A single leucine lay at the heart of the binding site, with hydrophobic side chains from the binder gathered around it. It belonged to the target, a bacterial ParB/RepB/Spo0J family partition protein, and formed part of a greasy, mostly helical surface fringed with acidic residues. The binder was a minibinder of 63 residues, with two helices joined by a loop.

Target sequence: DDEETAVVALIENIQRENLSVVEEAEAYKKLLEIGDTTQSELAKSLGKSQSFIANKLRLLKLAPKVLLRLRAGKITERHARAVLSLSDSEQEALIEQVIAQKLNVKQTEDRVRQKTGPEKVKAQNLRFEQDVTQARDEVGKSIQAIQQTGLHVEHKDKDHEDYYEIKIRIYKR

Starting binder: SMKRDLRRAERNFKKQYKVIKRVAKEKGFSKSEFIHAFLAAYKNYRKAVRKIIKKYEKLAAKQ

Every structure and binding outcome here was computed, not measured. In the starting model, the binder's first helix ran past the target's Glu3, Glu4, Val7 and Leu10, while its second covered that central leucine, Leu31, and reached the target's Glu17 and Glu23. Each variant made one or more swaps in the best binder so far, called the reference, and was compared with it.

When K31L was introduced into the binder, predicted binding weakened sharply. The binder's Lys31, early in the second helix, had hydrogen bonded to the backbone of the target's Asp36 and rested against Glu41. A leucine side chain cannot donate that bond, which may be why the variant had no dependable placement on the target.

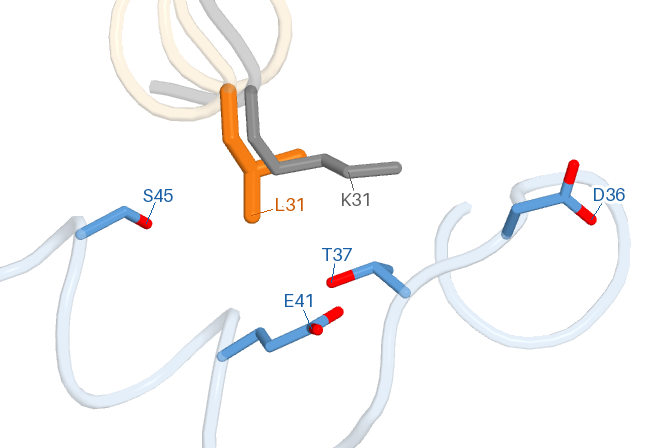
K31L near the target's Asp36, Thr37, Glu41 and Ser45, with the old side chain gray, the new one orange and target residues blue. Each close-up shows one of several predicted models, with close polar atoms joined by dashes; the description keeps to bonds found in a majority of the models.

Binding was next computed for Q16M, A41G and R46Q, which together hurt it badly. Binder Met16 kept the contact with the target's Leu10, and Gly41, like the alanine, only grazed it. Binder Gln46 still lay against the target's Leu19 and Glu23 but lost arginine's salt bridge to Glu23, and packing on the target's Val7 and Leu31 thinned elsewhere. The missing charge or glycine's tendency to loosen a helix could have contributed.

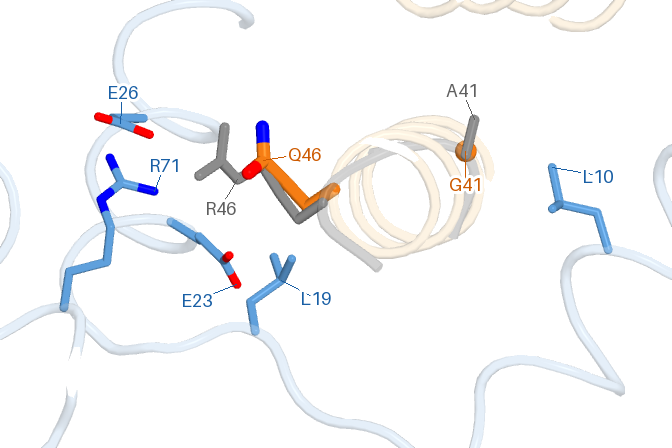
R46Q and A41G with the target's Leu10, Leu19 and Glu23.

Carrying F13I, V19L and K31R, the binder was predicted to bind far worse than the reference. Its Phe13 had leaned on the target's Lys30, its Val19 on Glu3, and its Lys31 on the stretch from Asp36 to Glu41. No reliable complex emerged, so the damage could not be divided among the swaps.

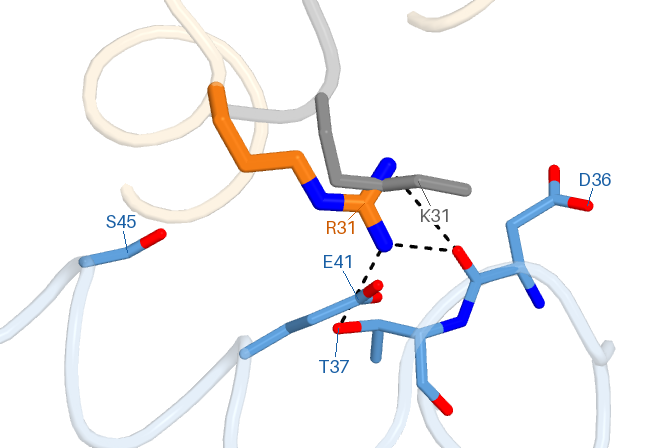
K31R beside the target's Asp36, Thr37 and Glu41.

K31R alone likely disfavored complex formation, with a clear drop in the prediction. Arginine kept both the positive charge and the hydrogen bond to the target's Asp36 backbone, but no longer lay against Glu41. That suggests lysine's shape mattered here as well as its charge.

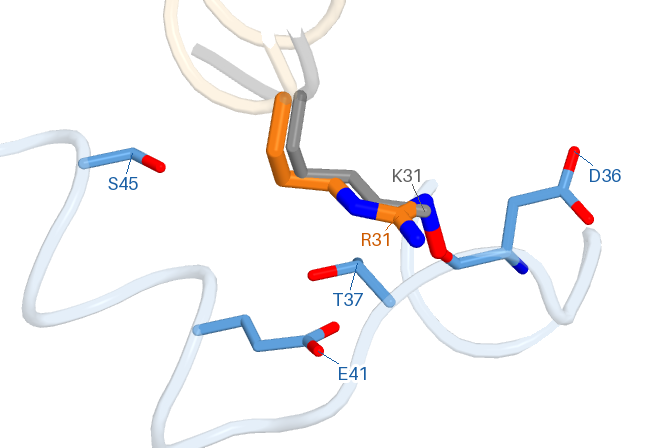
K31R with the target's Asp36, Glu41 and Ser45.

Together, V23T, H36V and F38K pushed predicted binding steeply downward. In the reference, binder Val23 nestled among the target's Glu3, Glu4 and Val7, binder His36 merely brushed the surface, and binder Phe38 covered the target's Lys30, Leu31 and Ile34. Putting a charge on that largely nonpolar patch was plausibly costly, though the model found no convincing arrangement to inspect.

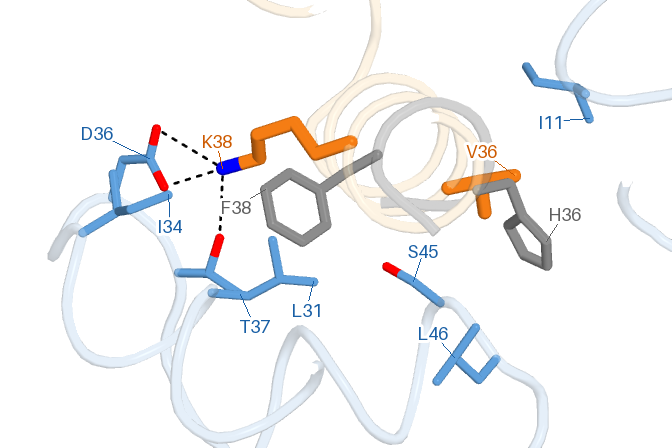
F38K and H36V among the target's Ile11, Leu31, Ile34 and Leu46.

Once I35V, F38Y and L39R were made, the modelled interaction was severely undermined. All of the original residues had touched the target's Leu31, with binder Ile35 also reaching Thr37, Leu42 and Ser45, and binder Leu39 reaching Leu46. The variant could not be placed with confidence. A shorter side chain, an added hydroxyl and a new charge were probably too much for this hydrophobic core.

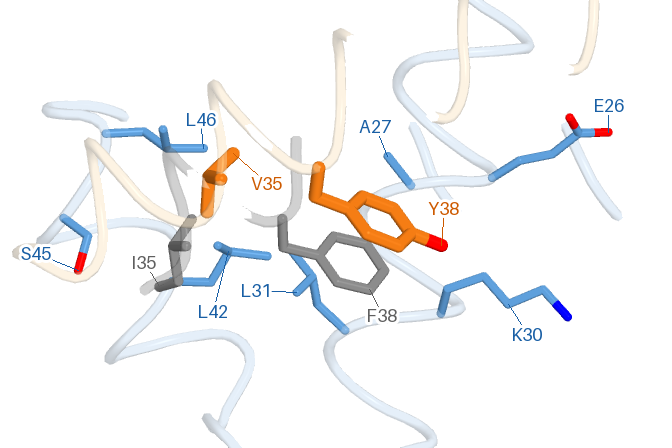
F38Y and I35V with the target's Lys30, Leu31, Leu42 and Ser45.

With Y42I introduced, binding was predicted to weaken greatly. The binder's Tyr42 had spread across the target's Leu19, Glu26 and Ala27, and without it the binding geometry became uncertain. Isoleucine is hydrophobic too, but it is short and branched, and presumably could not span the same surface.

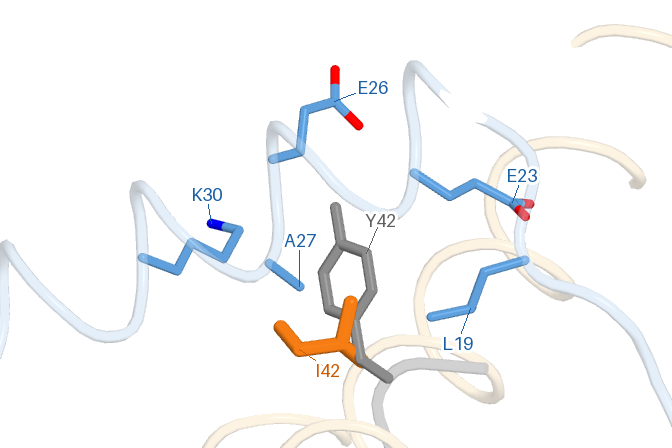
Y42I facing the target's Leu19, Glu26 and Ala27.

Evaluated together, E33R, H36R and R46Y hurt predicted binding. Binder Arg33 stayed at the margin, while Arg36 gained a hydrogen bond to the backbone of the target's Ser45. Binder Tyr46 traded the salt bridge with the target's Glu23 for a hydrogen bond to Glu26. Other contacts appeared too, but the binder's Leu39 and Tyr42 lost the target's Leu31 and Leu19, respectively. The additions apparently did not repay the losses.

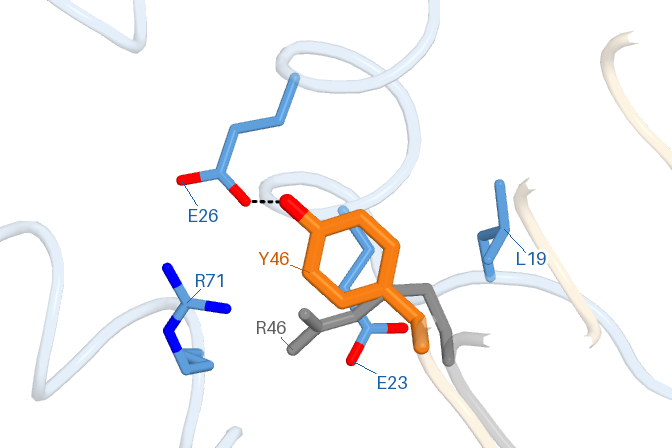
R46Y near the target's Leu19, Glu23 and Glu26.

Carrying K31F, the binder was heavily impaired in computed binding. As with leucine, the side chain could no longer hydrogen bond to the target's Asp36 backbone, and no trustworthy complex resulted. A nonpolar group seemed a poor match for this acidic edge, whether aliphatic or aromatic.

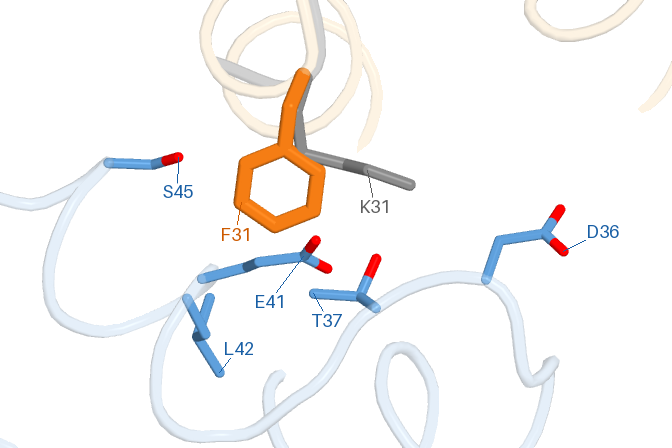
K31F, laid onto the earlier design's pose, near the target's Asp36 and Glu41.

The combination of V23Y, A41F and R50L likely disfavored complex formation, and by a wide computed margin. It put large rings at binder position 23, which had fitted against the target's Glu3, Glu4 and Val7, and at position 41, which had skimmed the target's Leu10. It also removed binder Arg50's salt bridges to the target's Glu17 and Glu23. With the docking unresolved, crowding and lost charge pairing both remained possible causes.

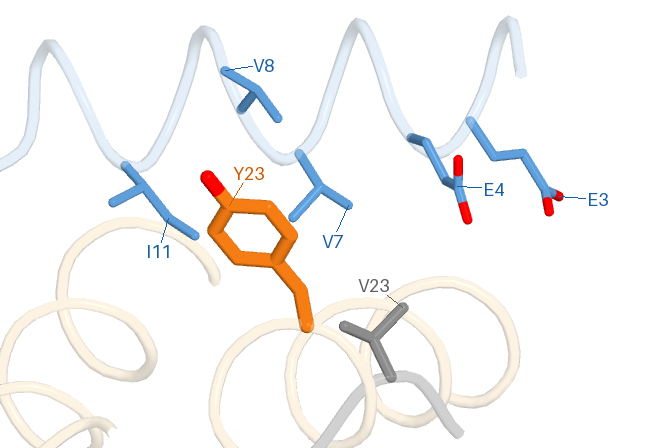
V23Y beside the target's Glu3, Glu4 and Val7.

Put simply, E26R pushed predicted binding upward. The binder's Glu26, late in the first helix, had made no lasting contact, whereas arginine formed salt bridges with the target's Asp1 and Glu3. Reversing the charge appears to have turned an idle position into a partner for the target's acidic tip. This variant became the reference, and E26R was carried forward.

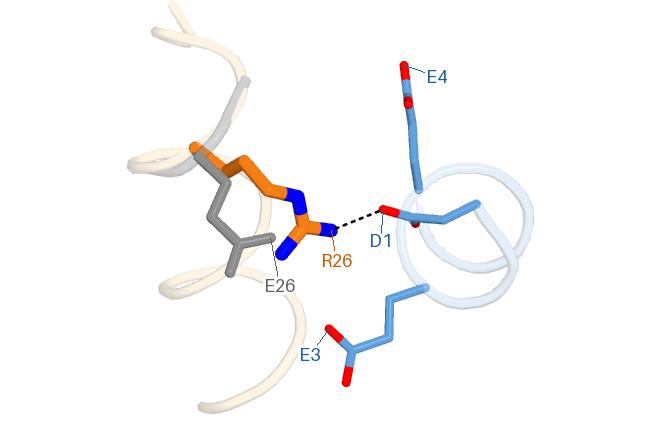
E26R with the target's Asp1, Glu3 and Glu4.

Once R22Y, L39M and A41F were added, the predicted interaction was badly undermined. Binder Tyr22 gave up a salt bridge with the target's Glu3 to lie on Glu4. Binder position 39 moved from the target's Leu31 and Leu46 to Leu19 and Tyr28, and the new Phe41 pressed on the target's Leu10, Ile11 and Ile14. The whole binder shifted, its Ile20 leaving the target's Leu10 and its Arg26 leaving Asp1. The new packing may have come at the expense of the overall fit.

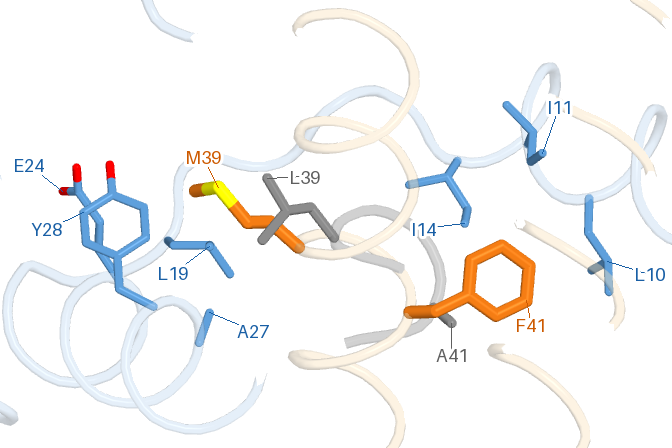
L39M and A41F among the target's Leu10, Ile11, Ile14, Leu19 and Tyr28.

When A40G was introduced, predicted binding stayed about the same. Binder Ala40 had touched the target's Leu10 and Ile14, while glycine made a backbone hydrogen bond to Asn13. The binder's His36 and Leu39 also settled onto the target's Ile11 and Ile14, perhaps offsetting the missing methyl group. The reference did not change.

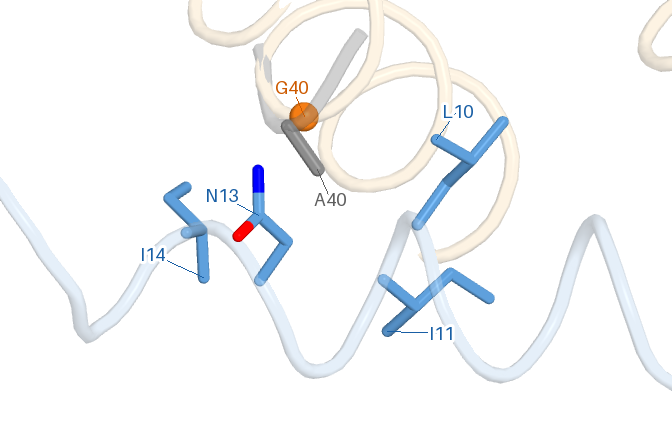
A40G near the target's Leu10, Asn13 and Ile14.

Binding was then modelled for R46H, which hurt it. Histidine preserved the packing on the target's Leu19 and Glu23 and avoided arginine's closeness to the like-charged Arg71 of the target, but the salt bridge to Glu23 disappeared. With no other swap to compensate, that loss seemed to outweigh the relief.

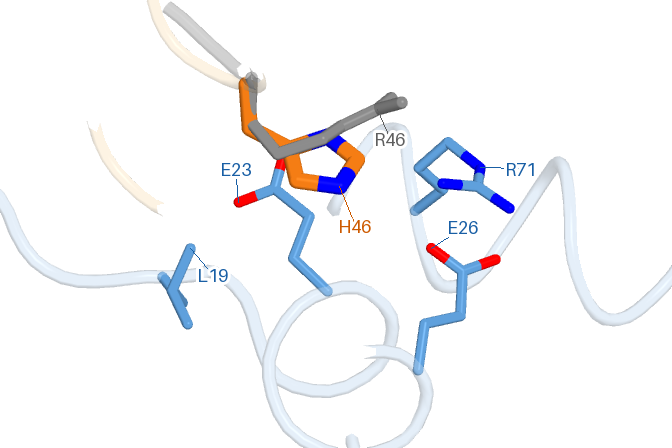
R46H with the target's Leu19, Glu23 and Arg71.

Bearing R22Q, K31Y and Y42F, the binder fell far below the reference in expected binding. Its Gln22 lost the salt bridge to the target's Glu3, and its Tyr31 found no stable partner in place of Asp36 and Glu41. Binder Phe42 held the target's Lys30 but slid from Leu19 and Ala27 to Glu26. Since replacing binder Lys31 had been harmful by itself, this said little about whether position 42 needed its hydroxyl.

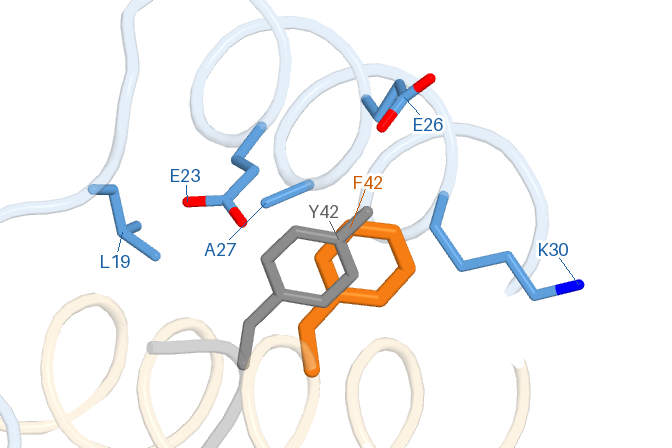
Y42F beside the target's Leu19, Glu26, Ala27 and Lys30.

E33D, F38N and R46K were predicted to disfavor complex formation strongly. Binder Asp33 picked up the target's Ile11, but the small, polar Asn38 retained only Leu31 from phenylalanine's footprint on the target. Binder Lys46 paired with the target's Glu26 instead of Glu23 and remained near Arg71. The binder's Ile35 also let go of the target's Leu31, so an eroded hydrophobic core is one reasonable explanation.

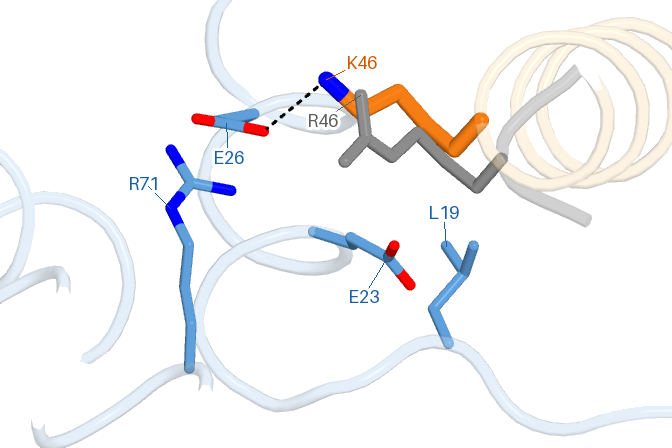
R46K near the target's Glu23, Glu26 and Arg71.

Taken together, A40G, N44D and R46A pushed computed binding upward. Binder Asn44 had hardly reached the target, but Asp44 lay against the target's Arg16 and formed a salt bridge with it. Binder Gly40 made only glancing contacts, and Ala46 still touched the target's Glu23, shedding both the salt bridge and the proximity to Arg71. Elsewhere, the binder's Phe29 and His36 gained the target's Ile11, and its Lys43 gained Arg16. The new charge pair may have made binder Arg46 dispensable, but neither N44D nor R46A was tested alone, so the credit belongs to the set. All three swaps were kept.

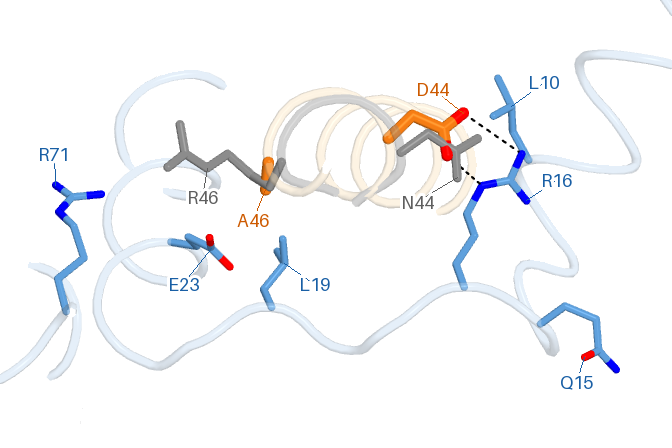
R46A and N44D with the target's Arg16, Leu19, Glu23 and Arg71.

That variant was the best overall. With E26R, A40G, N44D and R46A, it had a confidently modelled interface and was predicted to bind far better than the starting design.

Final binder: SMKRDLRRAERNFKKQYKVIKRVAKRKGFSKSEFIHAFLGAYKDYAKAVRKIIKKYEKLAAKQ

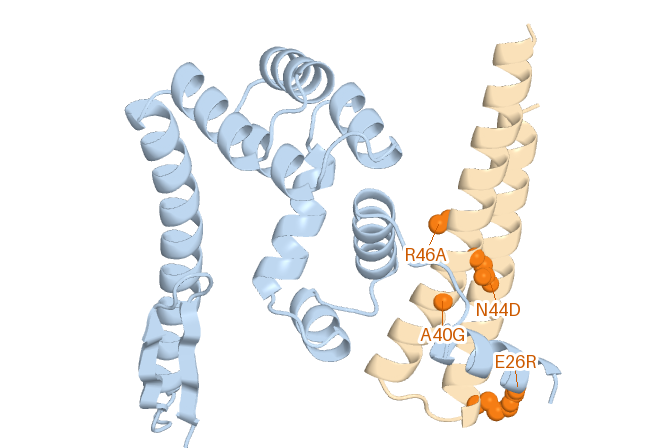
The whole final complex, with the target pale blue, the binder pale orange and side chains that differ from the start as orange spheres.

For this target, the predictions favored a hydrophobic center with well-matched charges around it. The binder's Ile35, Phe38 and Leu39 covered the patch formed by the target's Leu31, Ile34, Leu42 and Leu46, and its broad aromatic Tyr42 lay over Leu19 and Ala27. Nonpolar side chains at binder positions 20, 23 and 29 extended the packing to the target's Val7, Leu10 and Ile11.

At the rim, the favored binder set Arg22, Arg26 and Lys27 against the target's acidic Asp1, Glu3 and Glu4, and Arg50 against its Glu17 and Glu23. Binder position 31 did best with lysine, and even arginine fell short. Opposite the target's Arg16, the preferred design used an aspartate at position 44, accompanied by small residues at 40 and 46.

The predictions argued against replacing binder Lys31, trading the ring at 42 for isoleucine, or giving up the salt bridge at 46 with nothing in return. Combinations that put polar or charged groups at 38 and 39, or bulky rings at 23 and 41, also fared poorly. The variants that improved in the model left the hydrophobic core unchanged and gave an underused position on the rim a charge opposite to that of its neighbor on the target.